Student: The target is a fatty acid-binding protein-like sequence from Paramacrobiotus metropolitanus, possibly a single domain: MAKIAGKYEYQNDDGNFEQYLRATGLSEEHIEIGKQLRPTLEFSKSGDEYTMKITSEVINKDVKFKLNEEVNEKTPSGKNIKATYTLNGDRLVQKQTLESGFTATIDHEFRDDGLTLTYTWNGGKAVRHYKRV

The starting design is a 68-residue minibinder: MAAVIELVLKQFFDMDGAEPVLEEVKDILKENPDISEEDLMKIAVDLLTKEIRRKRKEKEEKKKKKKQ

Predicted complex (target, then binder):
């Protein structure tokens, strides 16, 4: 079992997360709120099912997935997506496709001290850092 | 009008944390029936921002007490 299981509190980002939110088609009003969110992510596994619990001041959401199986889910910003999760060592890669056809890849790099999320899409890149607690 | 705004806020958040803001927005609309949708959404964003900051400060106070 990689070091995925654990609780990770938001630390900081590279200033590009707003660009990702805009790329997903959010209105400026939604982006204004979304850019302020500093979620805590908690990962667990039961059998072959993973749970990612996302919490913040205004979010309390569980995402459940199995590796290499496409699921329908809703992002914390409220967009409906199709997502597929692939695990390679300590890297969990989410490929997401929105109803609009927009696609992005979110690379979750797990470390003993934290977690780094790298968002990549056609037109940009955003990085968010979390501390393991 | 209030139902539309409620739908927009619920789409953005899983509403458990936004309900006080939604109620305040409904009250503002009732008291100001001629308010534009644009102005009401700006107010809603401001109120939600205040609620996020309030909850964040409350969480920091709890952490401070736990360490003391």
């Amino acid at each position: 079992m990689a070091k995925i299981a654990g609780k990770y509190e938001y630390q900081n980002d590279d200033g590009n997360f707003e660009q990702y939110l805009r790329a997903t088609g959010l209105s400026e009003e939604h982006i204004e709120i979304g850019k302020q969110l500093r979620p805590t992510l908690e990962f667990s596994k039961s059998g072959d099912e993973y749970t990612m619990k996302i919490t913040s001041e205004v979010i309390n959401k569980d995402v459940k997935f199995k590796l290499n199986e496409e699921v329908n889910e809703k992002t914390p910003s409220g967009k409906n997506i199709k997502a597929t999760y692939t695990l390679n060592g300590d890297r969990l890669v989410q490929k997401q496709t929105l109803e609009s056809g927009f696609t992005a890849t979110i690379d979750h790099e797990f470390r003993d001290d934290g977690l780094t999320l790298t968002y990549t899409w056609n037109g940009g890149k955003a990085v968010r850092h979390y501390k393991r607690v | 009008m209030a139902a539309v705004i409620e739908l927009v806020l619920k789409q953005f958040f899983d509403m458990d944390g936004a309900e006080p803001v939604l109620e305040e927005v409904k009250d503002i609309l009732k008291e100001n029936p001629d308010i534009s949708e644009e102005d009401l959404m700006k107010i809603a964003v401001d109120l939600l921002t205040k609620e996020i900051r309030r909850k964040r400060k409350e969480k920091e106070e709890k952490k401070k007490k736990k360490k003391q």

Where do they meet?

Tutor: Binder helices 1 and 3 lie against a target helix bearing E29, H30, I33 and Q36, and against target loops carrying R38, E57 and V58. All structures and outcomes here are computed predictions, untested by experiment.

Student: The first mutant is V8A+F13H+K55S+R56L. Binder V8 has no steady contact, F13 rests on target I33 and V58, and K55 hydrogen-bonds to the backbone of target E57. Binder R56 bonds to the backbone of target Q36 and salt-bridges target E57, beside target R38. Is the prediction gain, loss or neutral?

Tutor: Loss, with no reliable pose. Removing a hydrophobic contact and two polar anchors together may be too much, but no single change can be blamed.

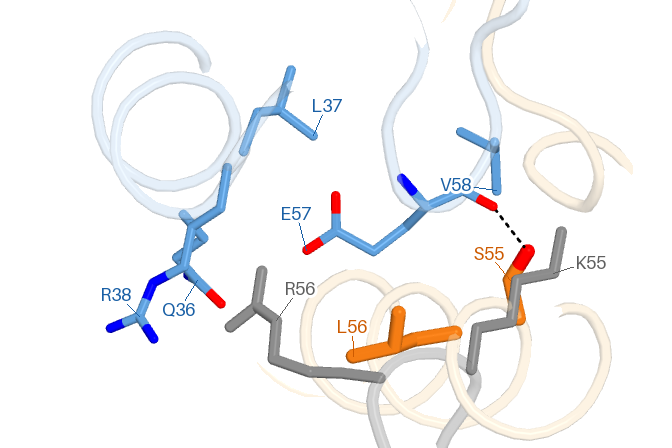
R56L and K55S near target Q36, R38 and E57, with old side chains gray, new ones orange and target residues blue. Here and below, any dashes link polar atoms that lie close in one sampled model; the text counts only contacts that most of the models share.

Student: Binder Q11 only grazes target G78, and M15 has no steady partner. Characterise the predicted outcome of Q11T+M15Y.

Tutor: Improved binding, so this becomes the working design. The binder shifts, T11 makes a backbone hydrogen bond with target H30, and Y15 covers target I33 and V58, while F13 leaves target I33. The tyrosine ring plausibly suits that hydrophobic patch, though the changes share the credit.

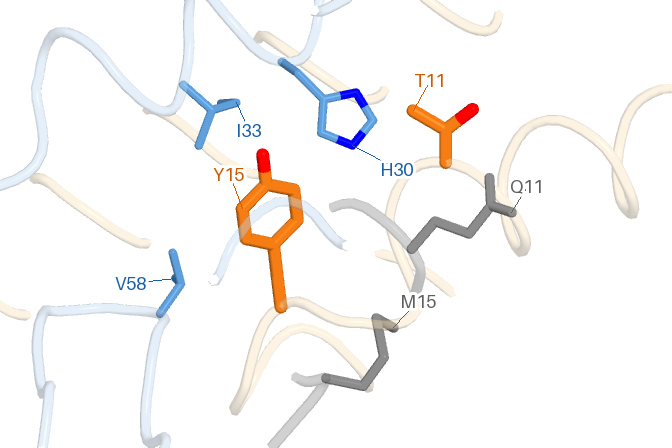
M15Y and Q11T beside target H30, I33 and V58.

Student: Next is D16E+T49V+K55R+K59R. Binder D16 pairs backbones with target V58 and touches target I59 and N60; T49 hydrogen-bonds to target Q36; K55 holds target E57's backbone; K59 brushes target T40. Is the target predicted to be held more firmly?

Tutor: Yes, and all four carry forward. Binder E16 and R55 keep the backbone bonds, V49 rests on target Q36, and R53 now hydrogen-bonds to that glutamine. Binder R59 gains a salt bridge to target E57, which may help.

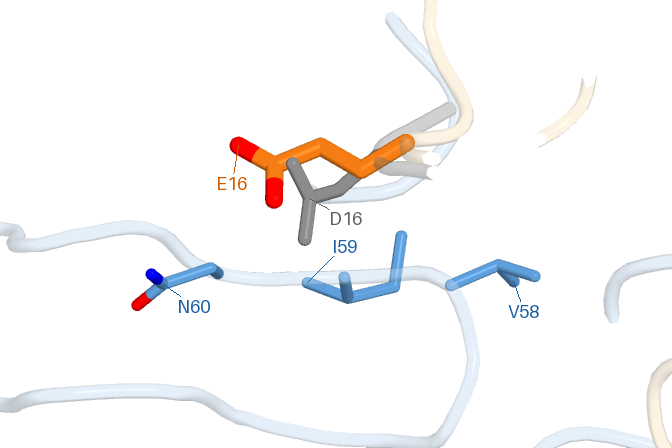
D16E beside target V58, I59 and N60.

Student: Binder R56 links target Q36 and E57 but sits near the positive target R38. How would you label R56E's predicted effect?

Tutor: A large loss. Binder E56 does salt-bridge target R38, but arginine's bonds vanish, the pose moves, and binder Y15 leaves target H30, I33 and V58. The new charge pair apparently cannot compensate.

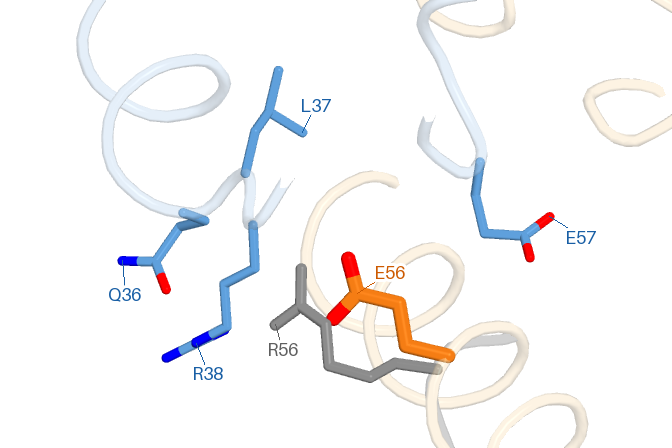
R56E among target Q36, L37, R38 and E57.

Student: Binder E16 pairs its backbone with target V58. What binding outcome is expected for E16I?

Tutor: Essentially unchanged binding, so E16 stays. Isoleucine keeps the bond and adds packing on target V58. This contact probably depends mostly on the main chain.

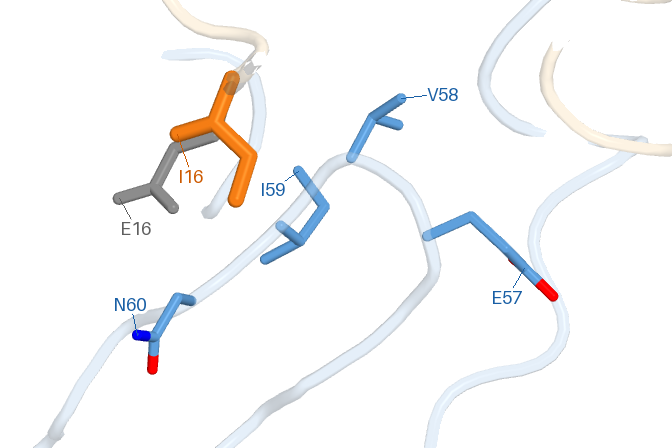
E16I near target E57, V58, I59 and N60.

Student: Does R56M, replacing the arginine that bonds to target Q36 and E57, give a firmer modelled hold?

Tutor: No, a much weaker one. Methionine lies against target L37, R38 and E57, but supplies neither the hydrogen bond nor the salt bridge. Filling the space seems insufficient without those polar links.

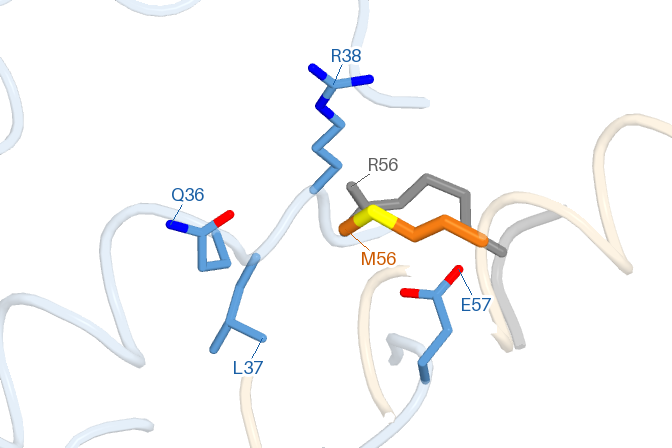
R56M among target Q36, L37, R38 and E57.

Student: Binder R55 leans on target E57 and bonds to its backbone. Is R55E a predicted gain, loss or neutral?

Tutor: A heavy loss, with no trustworthy pose. Glutamate cannot donate that hydrogen bond, and it probably repels target E57.

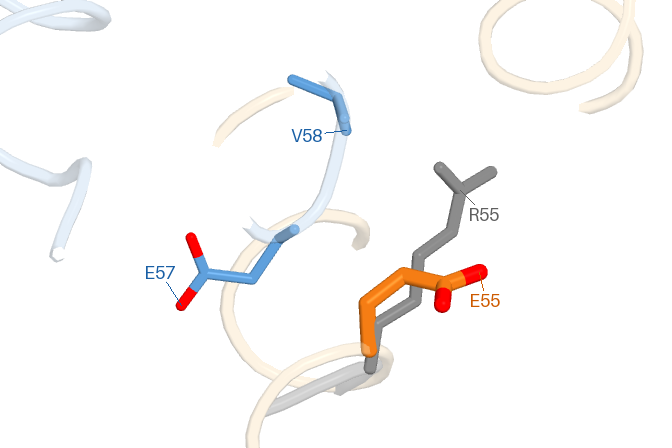
R55E beside target E57 and V58.

Student: Characterise the computed outcome of R55N, a neutral side chain at the same contact with target E57.

Tutor: Greatly impaired binding. Binder N55 still touches target E57, but the backbone bond goes, the pose shifts, and Y15 loses target H30, I33 and I59. Avoiding negative charge is not enough; reach and positive charge likely matter.

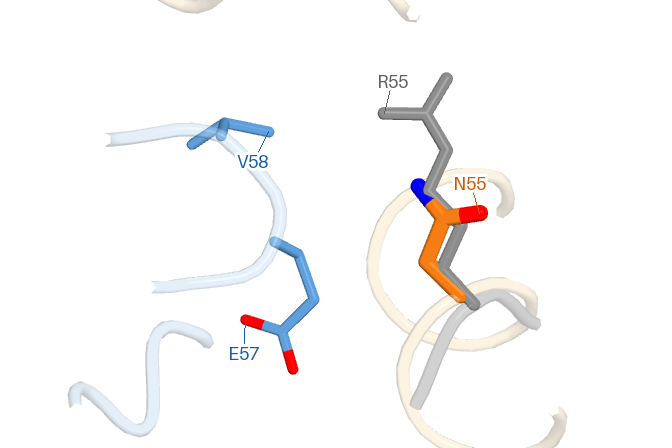
R55N beside target E57 and V58.

Student: R55F+R56K replaces both binder arginines, which engage target E57 and, for R56, target Q36. Is binding predicted to be firmer?

Tutor: No, far weaker, and no convincing pose emerges. Phenylalanine cannot donate the bond to target E57, which could explain it. Whether lysine alone would serve at binder position 56 remains open.

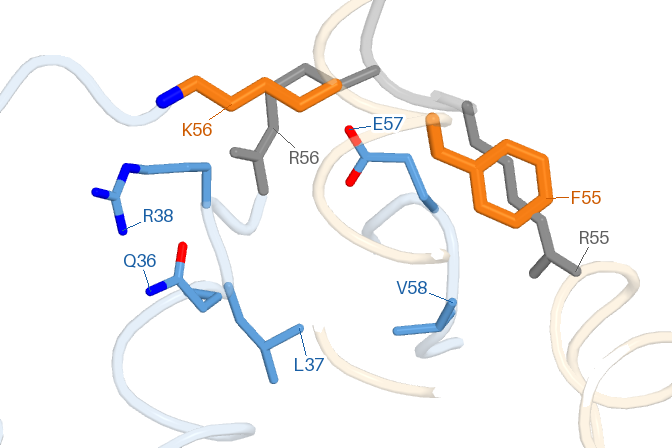
R56K and R55F near target Q36, R38, E57 and V58.

Student: Now E16K+V25A+I52V+K63S. Binder E16 bonds to target V58, V25 has no steady contact, I52 sits on target E57 and V58, and K63 salt-bridges target E9. Which label does the prediction earn?

Tutor: Loss, and a large one. Binder K16 keeps the backbone bond, A25 stays out of contact, and V52 keeps its partners while adding target L37. Binder S63 loses the salt bridge, a possible cause that this mutant cannot isolate.

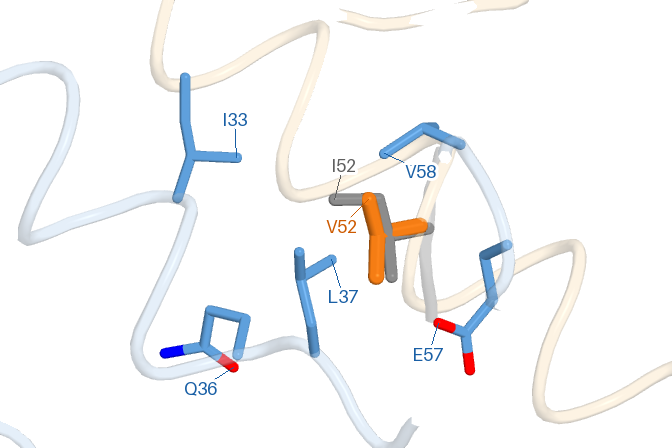
I52V near target L37, E57 and V58.

Student: Binder T11 has a backbone bond with target H30, E16 has one with target V58, V45 touches target E29, and R53 bonds to target Q36. Describe the expected binding of T11S+E16S+V45I+R53N.

Tutor: Severely impaired. Binder S11 still bonds to target H30, and I45 spreads onto target E32 and I33. However, S16 and N53 lose their hydrogen bonds, and Y15 leaves target H30 and I33. Those losses may outweigh the extra packing.

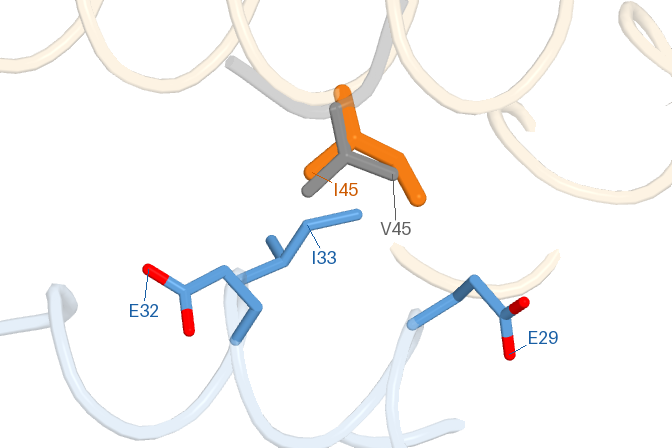
V45I beside target E29, E32 and I33.

Student: Neither binder F13 nor K30 steadily touches the target in the working design. Does F13M+K30A tighten the predicted hold?

Tutor: Yes, and both are kept. Neither new residue makes steady contact, though binder I52 picks up target L37. The contacts do not really explain the gain.

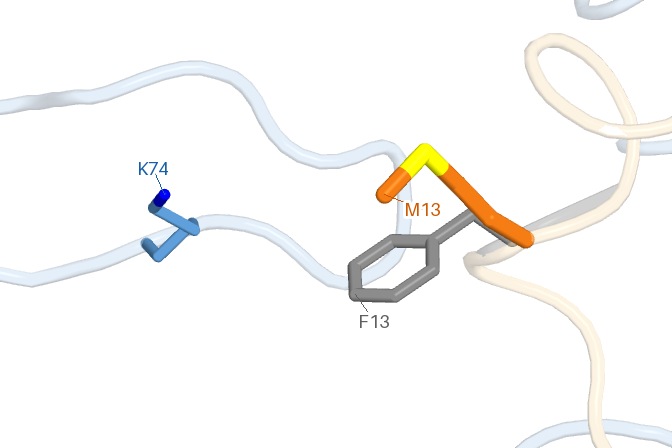
F13M with target K74 nearby.

Student: Binder L7 also lacks a steady target partner. Gain, loss or neutral for L7K, as modelled?

Tutor: Gain, giving a new working design. Binder K7 makes no steady contact, but T11 now packs against target H30, and D14 bonds to that histidine and touches target S77. Binder Y15 loses a hydrogen bond to target H30, and I52 leaves target L37. Any benefit seems indirect, perhaps through how helix 1 settles.

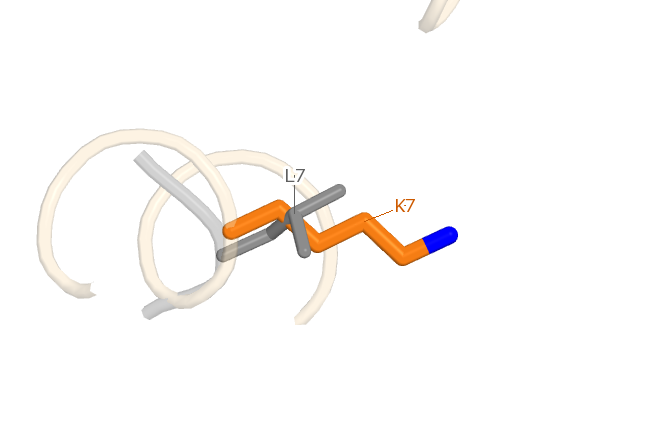
L7K, with no target residue close enough to draw.

Student: Consider Y15S+I52H+R56Y+K63R. Binder Y15 covers target H30, I33, V58 and I59; I52 lies on target E57 and V58; R56 bonds to target Q36 and E57; K63 pairs with target E9. What is the predicted outcome?

Tutor: Much poorer binding, without a dependable pose. Losing the tyrosine ring, a hydrophobic side chain and the central arginine probably undermines several parts of the interface at once.

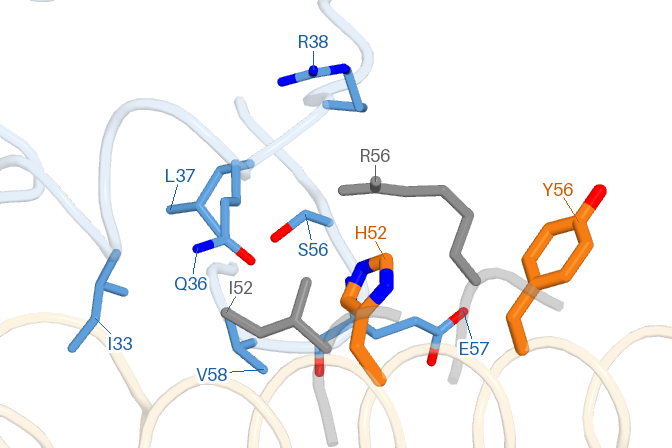
I52H and R56Y near target Q36, R38, E57 and V58.

Student: Binder E16 and R55 bond to the backbones of target V58 and E57, respectively. Is E16D+R55K expected to grip more firmly?

Tutor: No, about as firmly, so the working design stands. Both bonds survive, and binder D16 touches target I59. Lysine, like arginine, is a long, positive hydrogen-bond donor, which is probably what binder position 55 needs.

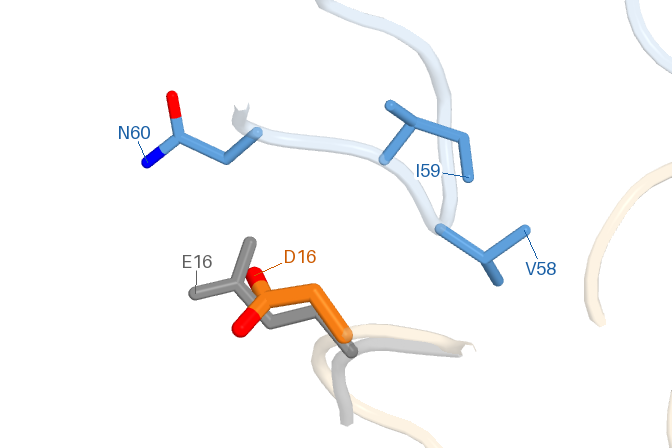
E16D beside target V58, I59 and N60.

Student: Binder L48 rests on target I33. Label the computed effect of L48A.

Tutor: A major loss. Alanine still touches target I33, but the binder repositions: V8 meets target E29 and H30, while D14 and Y15 lose their contacts with target H30. Leucine's bulk likely sets the spacing between the helices.

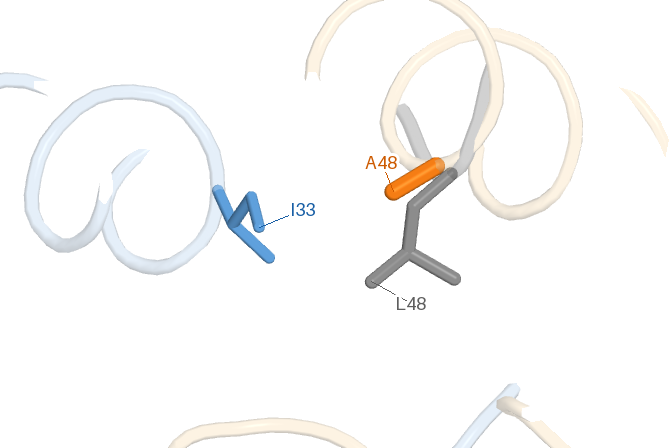
L48A against target I33.

Student: Binder R53 bonds to target Q36, and R56 to both target Q36 and E57. Characterise the prediction for R53N+R56E.

Tutor: Impaired binding. Binder N53 only skims target Q36 and R38, E56 sits near the like-charged target E57, and R55 loses its backbone bond. Repulsion and missing hydrogen bonds are plausible causes.

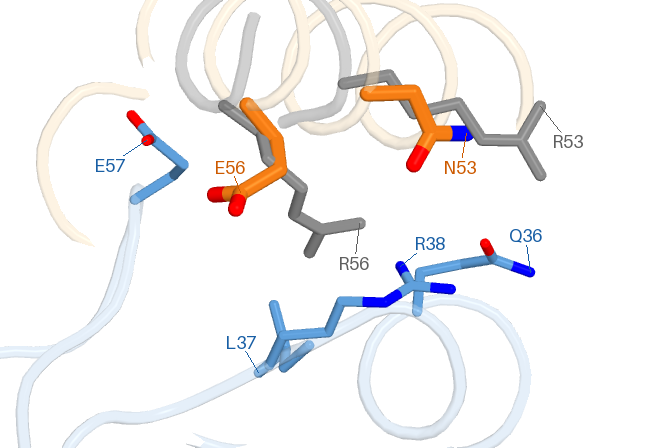
R56E and R53N near target Q36, R38 and E57.

Student: Binder E16 bonds to target V58, L48 touches target I33, V49 touches target Q36, and I52 touches target E57 and V58. Does E16W+L48Q+V49L+I52L hold the target more firmly in the predictions?

Tutor: No, far less firmly, with no credible pose. Polar glutamine may suit target I33 poorly, but the other three changes could also disturb the fit.

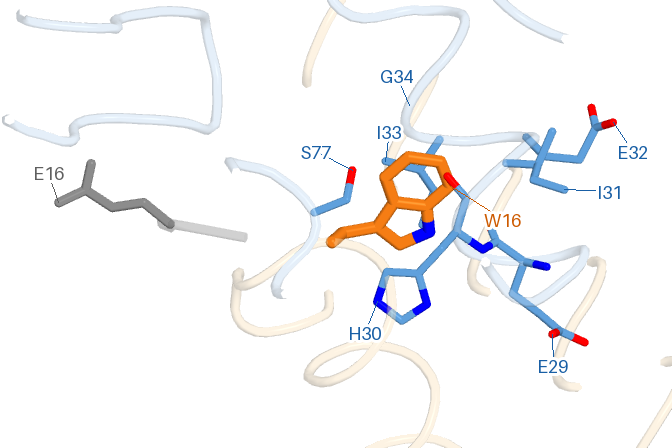
E16W, with the mutant laid onto the earlier design's pose, near target E29, H30, I33 and S77.

Student: Which design comes out best overall?

Tutor: The one carrying L7K+Q11T+F13M+M15Y+D16E+K30A+T49V+K55R+K59R. It has a confident modelled interface and is predicted to bind far better than the start.

Its sequence is: MAAVIEKVLKTFMDYEGAEPVLEEVKDILAENPDISEEDLMKIAVDLLVKEIRRRRKEREEKKKKKKQ

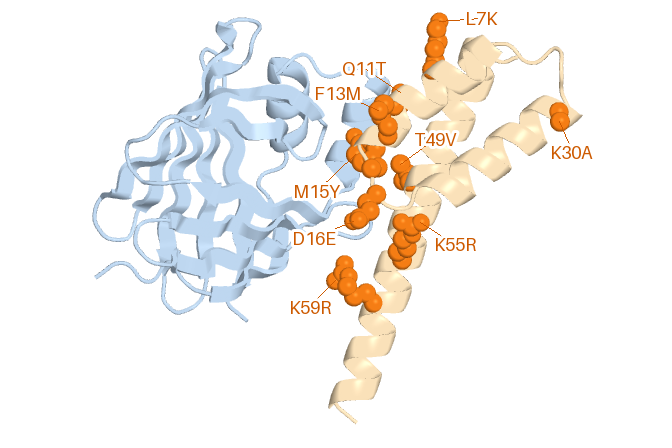
The final complex, target pale blue and binder pale orange, with side chains that differ from the start as orange spheres.

Student: What does this target want from a binder?

Tutor: The predictions favor long, positive side chains around target E57: arginine at binder position 56, also reaching the backbone of target Q36, and arginine or lysine at 55. They also favor a bulky hydrophobic residue, here leucine, at binder 48 against target I33. Single changes support all three.

Less directly, they favor binder Y15 across target H30, I33, V58 and I59, and I52 against target V58. Binder D14, R53, R59 and K63 add polar links to target H30, Q36, E57 and E9, respectively. Binder position 16 accepts aspartate, glutamate or isoleucine, each keeping the backbone bond to target V58.

The predictions argue against acidic residues at binder 55 or 56, even with target R38 nearby, against replacing those hydrogen-bond donors with short or nonpolar side chains, and against shrinking binder L48 to alanine.